# Shaping a minibinder against a tafazzin family protein

How does a small helical protein cover a surface where greasy side chains lie among charged groups and exposed backbone? It has to bury the hydrocarbon while leaving each polar group a partner, whether that is water or the binder itself. This is the problem posed by our target, a tafazzin family protein from Spirurina.

Here is the target: MSITDEFKFAWPFPKNPNLLNKFLTNFALASAFVFSKLVFAPGVNRINAVNKGTLLDAIKDRTRPLLTVANHRSVCDDPLFWAIFSFREFFSNICNYRYIMAAHDICFKTPLHTWMFSHGRGVPIIRGAGIYQKGVDFCIEKLNENRWVHVFPEGRVTSEPIRIKWGIARMVMECVNPPRILPIWIHRMTDVWPASKPYYPHFGKVLALLILLS

And here is our starting binder: MSEREEIIEQLRMFRAYLQRILDAARAYAAANPESFAPHGRHNIERLEEFIREVDRMIAAYENQ

Structure prediction before any mutation:
């Protein structure tokens, strides 16, 4: 039985998305962005980014793929770190927004979850199934289309990082047009939204920090 | 811990993270020599450069 036979549902990304699909995707992305701006609204929490312009320039450049790589400190690091963008910056680039690998057993449990996360451009990944799986192949396909893929290589704090890291190695080494790799370090996001229960944001005036390399 | 010391600690952790990514890319390249795209070496070189950038940032904070 192939690894993809473990999915309880059809692959969620249409080959040729229609206008309704594109609208629902933009709606899901915009909703996630607005939520993130609320978490980092004035008086609630703050977020700062060293070298934010590097990321914005990379997103705008459709002549090459973008592969962003970040540590994973919180259950909601993505989309929370999107709050570094202004509304203009986000909505000007919404069509180019990232695909992200998402654990099948957490994010794709039901048809509703599948609908929600696929429109948020979450790509189902079977953790522990190795680097030669449909989700990793799909991410490479999107990179070869000069799209943006975002990865958390370790998967989780206690995940099996070597298998996840080899999927990233595939993306780094196998793309026809080499991706622009942009490493991101996320600090204090767990103080904004803890990795453990209860799973809700804090209003603690926390300064979360992103460090981007040029 | 001071803010400066905290940033240095985070940069050291970032460096270790980058090193693990670089090690994985190198291991993959060694295991898959016929699948090596012409530009894969460029991305390995970029990862090496990122590690040097982090080292420069650490040094700058240590000298403040």
């Amino acid at each position: 039985m192939s690894i993809t036979d473990e999915f309880k549902f059809a692959w969620p990304f249409p080959k040729n998305p229609n206008l309704l699909n594109k609208f629902l995707t933009n709606f899901a992305l915009a909703s996630a962005f607005v939520f993130s701006k609320l978490v980092f609204a004035p008086g609630v929490n703050r977020i700062n980014a060293v070298n934010k312009g590097t990321l914005l320039d990379a997103i705008k450049d459709r002549t090459r793929p973008l592969l962003t790589v970040a540590n994973h400190r919180s259950v909601c690091d993505d989309p929370l770190f999107w709050a570094i963008f202004s509304f203009r910056e986000f909505f000007s680039n919404i069509c180019n927004y990232r695909y992200i690998m998402a654990a099948h057993d957490i994010c794709f449990k039901t048809p509703l979850h599948t609908w929600m996360f696929s429109h948020g451009r979450g790509v189902p990944i079977i953790r522990g199934a190795g680097i030669y799986q449909k989700g990793v192949d799909f991410c490479i396909e999107k990179l070869n289309e000069n799209r943006w893929v975002h990865v958390f290589p370790e998967g989780r704090v206690t995940s099996e990082p070597i298998r996840i890291k080899w999927g990233i190695a595939r993306m780094v080494m196998e793309c026809v047009n080499p991706p622009r790799i942009l490493p991101i370090w996320i600090h204090r996001m767990t103080d904004v939204w803890p990795a453990s229960k209860p799973y809700y944001p804090h209003f603690g005036k926390v300064l979360a920090l992103l460090i981007l390399l040029s | 811990m001071s803010e400066r010391e905290e940033i240095i600690e985070q940069l050291r952790m970032f460096r270790a993270y980058l090193q693990r990514i670089l090690d994985a890319a190198r291991a993959y390249a060694a295991a898959n020599p016929e699948s090596f795209a012409p530009h894969g070496r460029h991305n390995i070189e970029r990862l090496e450069e990122f590690i040097r950038e982090v080292d420069r940032m650490i040094a700058a904070y240590e000298n403040q």

All structures and outcomes here are computed predictions, and none has been confirmed by experiment. Each variant is built on the best design so far, the incumbent, and compared with it. The binder has 64 residues, and every residue I name with a higher number belongs to the target.

## Leucine in place of Phe14, phenylalanine in place of Tyr28

Should we make both substitutions, recognition of the target is predicted to deteriorate sharply. In the binder's first helix, Phe14 lies against the target's Pro183, Ile184, Trp185 and Leu213. Leucine keeps only Trp185 of these and picks up Ile211. Position 28 keeps its neighbours but loses its hydrogen bond to Glu174. The reduced packing at 14 is a plausible cause, though the pair cannot prove it.

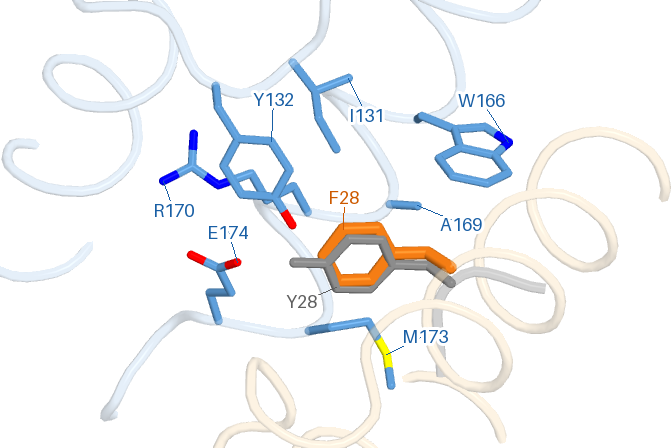
Phenylalanine (orange) in place of Tyr28 (gray), with target residues in blue, including Trp166, Met173 and Glu174. Throughout, dashed lines are the polar contacts of just the one model drawn; the text counts only contacts that most of the models share.

## Valine in place of Glu6

In this binder, valine at 6 does not appreciably alter predicted binding. Glu6, early in the first helix, hydrogen-bonds to the target's His187 and forms a salt bridge with Arg188, whereas valine merely grazes His187. Those links may be dispensable, or offset by a new hydrogen bond from binder Asn32 to Tyr132. We keep Glu6.

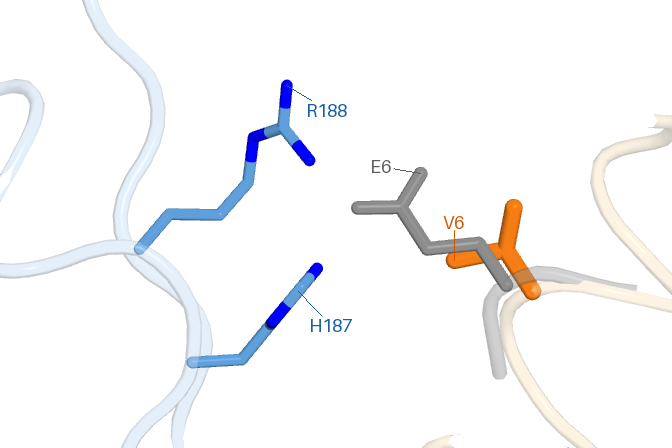
Valine in place of Glu6, with the target's His187 and Arg188.

## Tryptophan in place of Phe14, arginine in place of Ala25

Against the incumbent, this pair likely loses heavily on binding. The binder can no longer be placed reliably, so we have no new contacts to read. Tryptophan may be too bulky at 14, or arginine's charge may be unwelcome beside the target's nonpolar Ala169 and Met173.

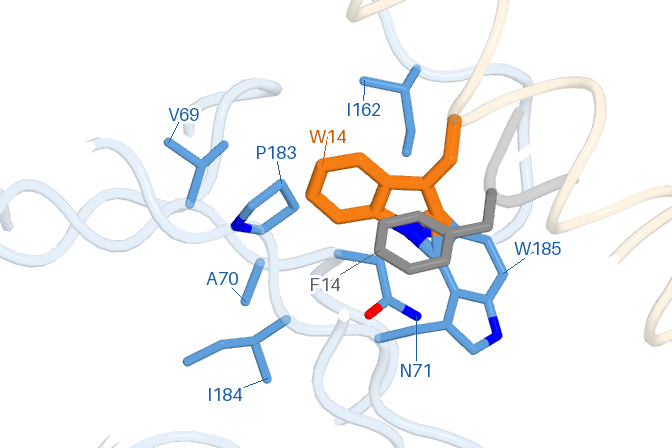
Tryptophan in place of Phe14, with the target's Pro183, Ile184 and Trp185.

## Serine in place of Asn32

For predicted binding, this loop substitution is very harmful. Asn32 only brushes the target's Tyr132, and serine finds no lasting partner. Far away, binder Glu6 and Gln10 lose hydrogen bonds to His187 and Trp185, respectively. The local contacts do not explain so large a loss.

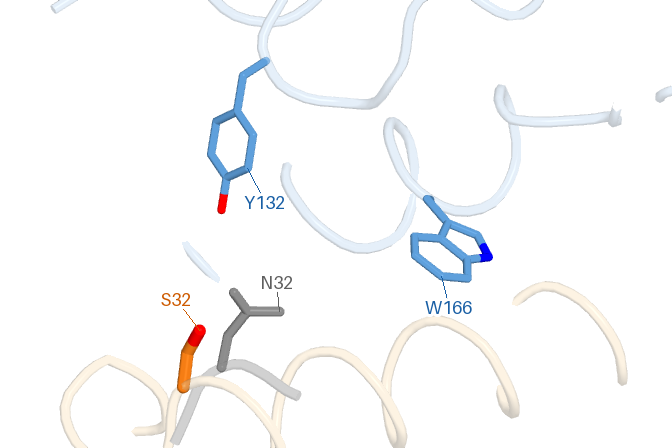
Serine in place of Asn32, with the target's Tyr132 and Trp166.

## Arginine in place of Gln10

Arginine at 10 likely makes a far poorer binder than the incumbent. From the first helix, Gln10 hydrogen-bonds to the target's Trp185 and His187; with arginine, the binding arrangement becomes uncertain. Perhaps the site needs a compact amide, which can both donate and accept hydrogen bonds.

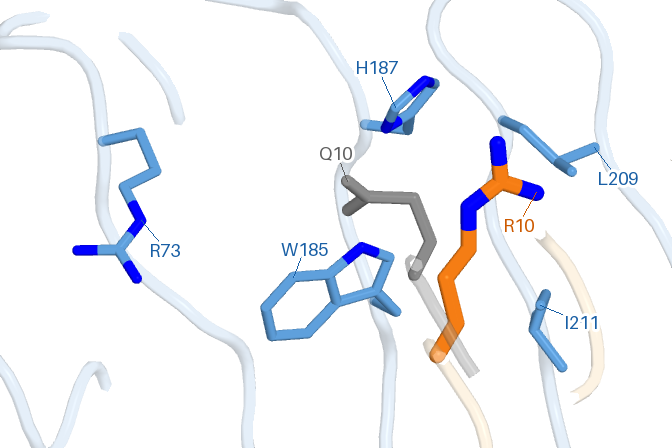
Arginine in place of Gln10, with the target's Arg73, Trp185 and His187.

## Phenylalanine in place of Met13

Should phenylalanine go in here, we expect recognition to fall steeply. Both side chains rest on the target's Trp185, but distant contacts disappear, including binder Glu6's salt bridge and binder Arg46's hydrogen bond to the Ser214 backbone. A rigid ring may shift the binder where flexible methionine adapts.

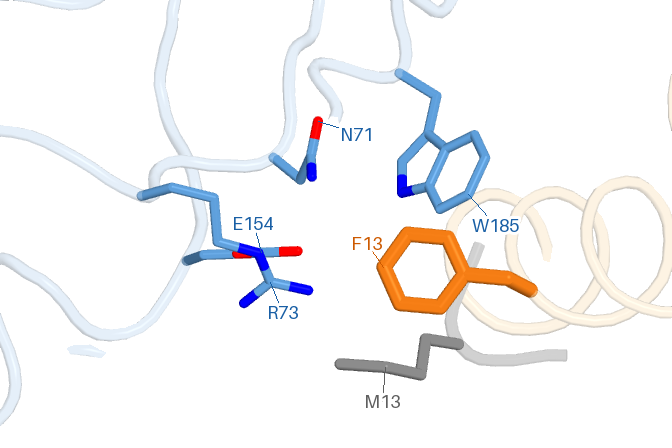
Phenylalanine in place of Met13, with the target's Arg73 and Trp185.

## Lysine in place of Tyr17, glutamate in place of Leu18

In this binder, these substitutions greatly reduce predicted binding. Tyr17 nestles among the target's Val69, Asn71, Pro153 and Trp185, hydrogen-bonding to Glu154 and the Ala70 backbone, while Leu18 covers Pro183. The variant yields no trustworthy complex, possibly because burying these charges costs too much.

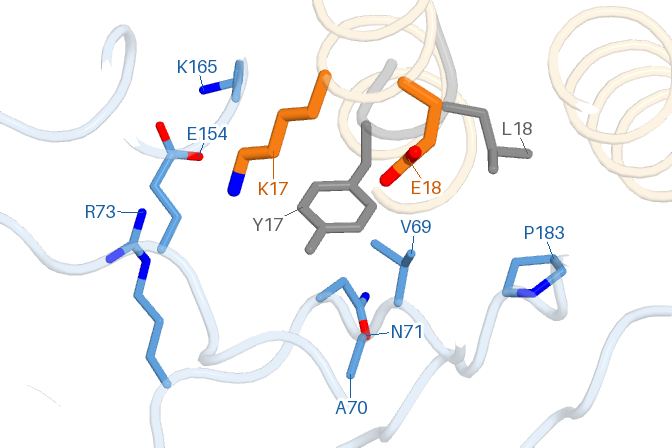
Lysine and glutamate in place of Tyr17 and Leu18, with the target's Ala70, Glu154 and Pro183.

## Tyrosine in place of Arg20

Against the incumbent, tyrosine at 20 likely loses on binding. Arg20, in the first helix, has no consistent target partner at this stage, and tyrosine only skims Ile162 and Ile164. The ring seems to gain too little to offset losses elsewhere, such as binder Glu6's salt bridge.

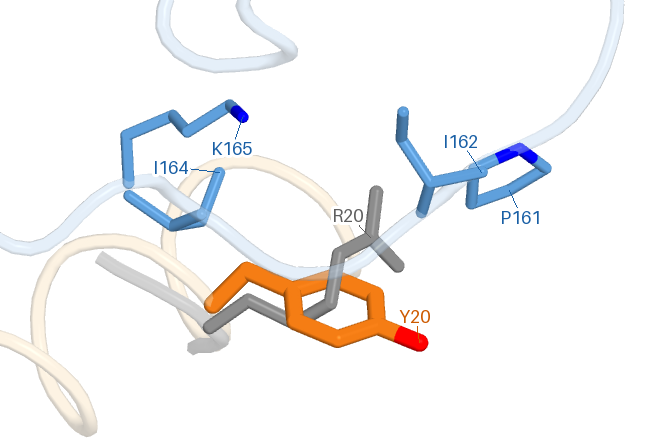
Tyrosine in place of Arg20, with the target's Ile162 and Ile164.

## Tyrosine in place of Phe14

For modelled binding, this single added hydroxyl is very harmful. Phenylalanine's fit against the target's Pro183 to Trp185 strand gives way to an uncertain placement. Since the leucine and tryptophan variants also fare badly, I infer a site selective for both shape and nonpolar character.

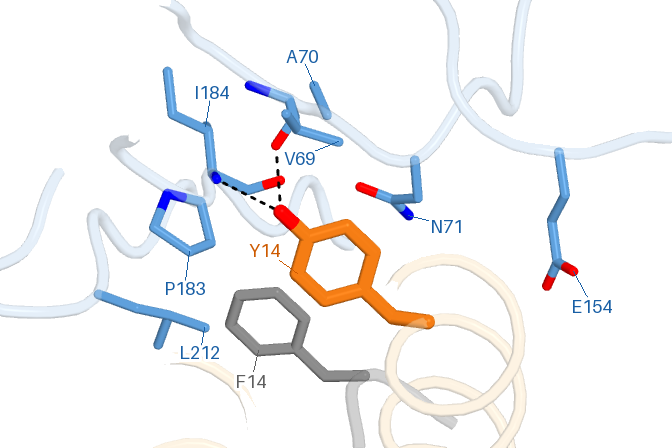
Tyrosine in place of Phe14, with the target's Pro183, Ile184 and Leu212.

## Phenylalanine in place of Tyr28, tyrosine in place of Phe50

Together, these likely give a better binder, and the variant becomes our incumbent. Phe28 again keeps its packing while giving up the hydrogen bond to Glu174. In the third helix, Tyr50 still lies on the target's Ile181 and Pro183 and adds a hydrogen bond to the Ile181 backbone. Satisfying that backbone is an attractive explanation, but neither substitution is tested alone.

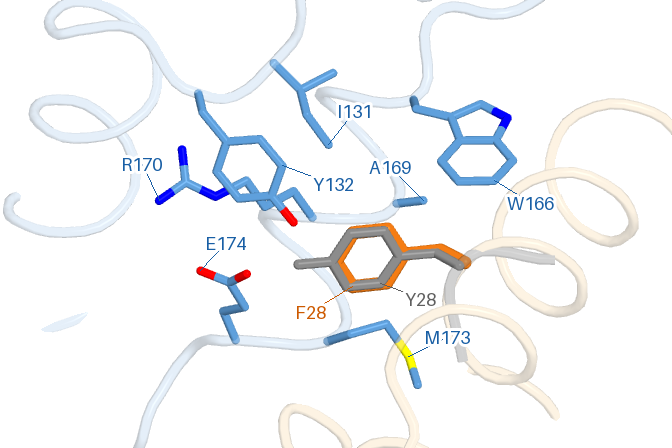
Phenylalanine in place of Tyr28, with the target's Ile131, Trp166 and Met173.

## Phenylalanine in place of Ala25

Should we put phenylalanine at 25, recognition is predicted to improve. From the first helix, alanine hardly reaches the target's Ala169. The ring spans Ile168, Ala169, Val172, Met173 and Ile181, apparently filling vacant hydrophobic space. We carry it forward.

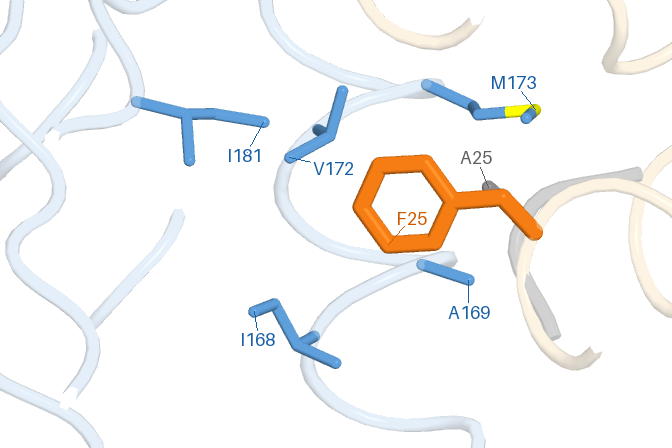
Phenylalanine in place of Ala25, with the target's Ile168, Val172 and Ile181.

## Asparagine in place of both Tyr17 and Arg56

In this binder, the pair sharply reduces computed binding. Asn17 hydrogen-bonds to the target's Glu154 but gives up tyrosine's broad packing and its bond to the Ala70 backbone. Position 56, in the third helix, loses only a glancing contact with Ser214, so I suspect the missing ring.

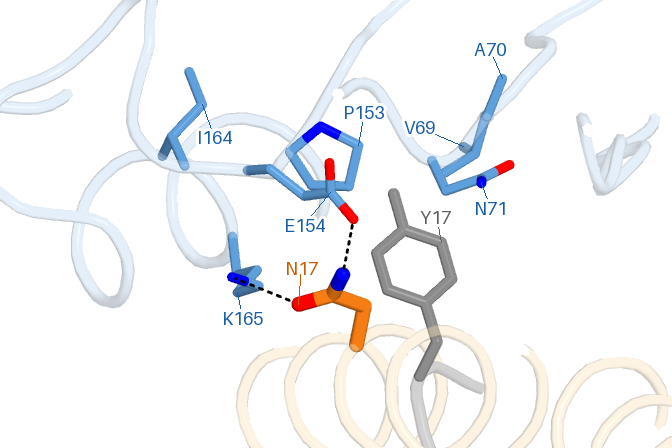
Asparagine in place of Tyr17, with the target's Ala70, Pro153 and Glu154.

## Alanine in place of Ile21, phenylalanine in place of Tyr50

Against the incumbent, this variant likely loses by a wide margin. Phe50 cannot hydrogen-bond to the target's Ile181 backbone, and Ala21 trades light contacts with Val69 and Pro153 for one with Ile164. This fits a useful hydroxyl at 50, although shrinking residue 21 may matter too.

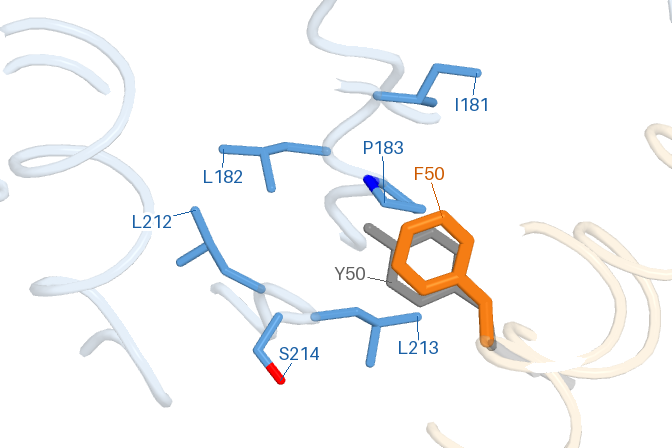
Phenylalanine in place of Tyr50, with the target's Ile181, Pro183 and Leu213.

## Valine in place of Met13, glutamate in place of Asn32

For predicted binding, this combination is severely damaging. The shorter valine loses methionine's contact with the target's Trp185, while Glu32 remains at the fringe of Tyr132. Each position has already proved sensitive alone, so either could be responsible.

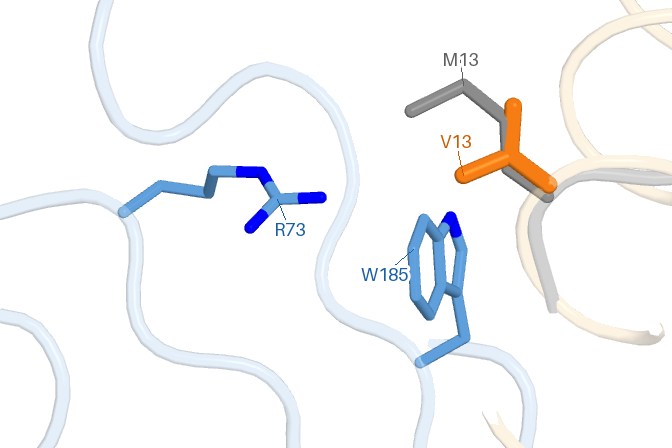
Valine in place of Met13, with the target's Arg73 and Trp185.

## Lysine in place of Ser35

With lysine here in the second helix, the binder is likely on par with the incumbent. Both side chains only graze the target's Met173 and Glu174, and no salt bridge appears despite the opposite charges. Ser35 stays.

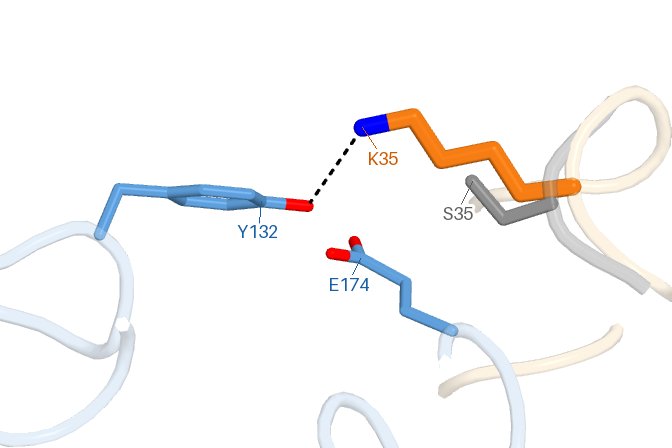
Lysine in place of Ser35, with the target's Tyr132 and Glu174.

## Serine in place of Phe36

Should serine take this second-helix position, recognition is expected to improve. Like the ring, it contacts the target's Met173. Nearby, binder Ser35 now meets Glu174, His42 meets Pro178, and Asn43 hydrogen-bonds to the Val172 backbone. Removing bulk may let this region settle closer. This variant becomes the incumbent.

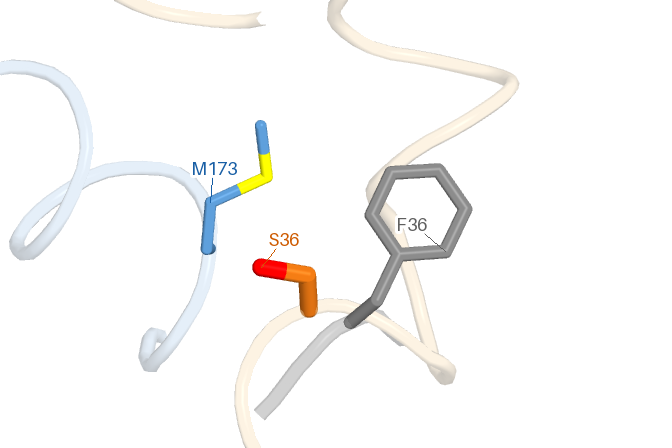
Serine in place of Phe36, with the target's Met173.

## Glycine in place of Ala24, glutamine in place of Arg46

In this binder, the pair leaves predicted binding about the same. Glycine loosens the contact with the target's Lys165, while position 46, in the third helix, moves its hydrogen bond from the backbone of Ser214 to that of Ile181. Gains and losses may cancel, and we keep neither substitution.

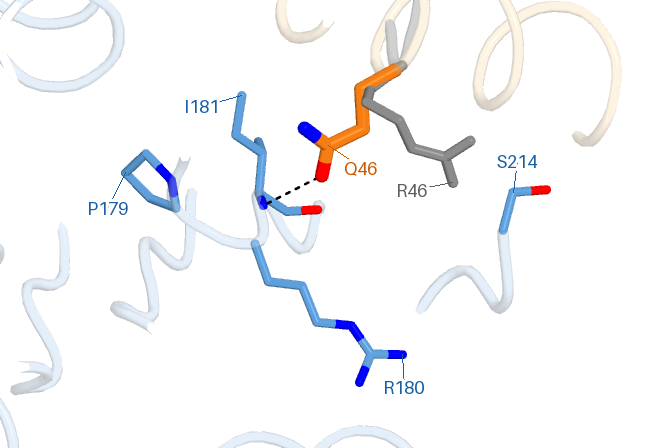
Glutamine in place of Arg46, with the target's Ile181 and Ser214.

## What this target wants

The best design carries Phe25, Phe28, Ser36 and Tyr50. Its interface is confidently modelled, and it is predicted to bind far better than the start.

Here is its sequence: MSEREEIIEQLRMFRAYLQRILDAFRAFAAANPESSAPHGRHNIERLEEYIREVDRMIAAYENQ

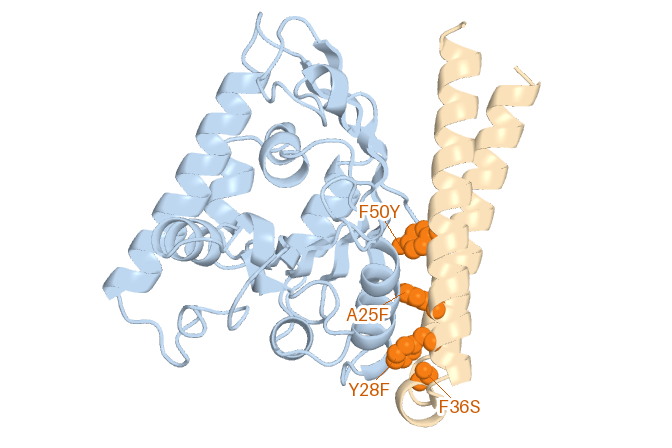
The final complex, with the target pale blue, the binder pale orange and side chains that differ from the start as orange spheres.

The predictions favor a row of aromatic side chains along the binder's first helix. Phe14 covers the target's Pro183 to Trp185 strand, and Tyr17 combines packing with hydrogen bonds to the Ala70 and Asn71 backbone. Phe25 and Phe28 cover the target helix around Ala169 and Met173. On the binder's third helix, tyrosine appears preferred at 50, where its hydroxyl has a backbone partner.

Around these anchors, the predictions favor amides at 10 and 32, flexible methionine at 13 and a small serine at 36, while 6 and 35 tolerate the substitutions tried. They argue against a hydroxyl at 14, arginine at 10 and the rings tried at 13 and 20. Less directly, they disfavor resizing 14, shrinking 17 or putting charges at 17 and 18. In these models, bulk helps where there is nonpolar space to fill, and a polar group at the interface does best with a partner in reach.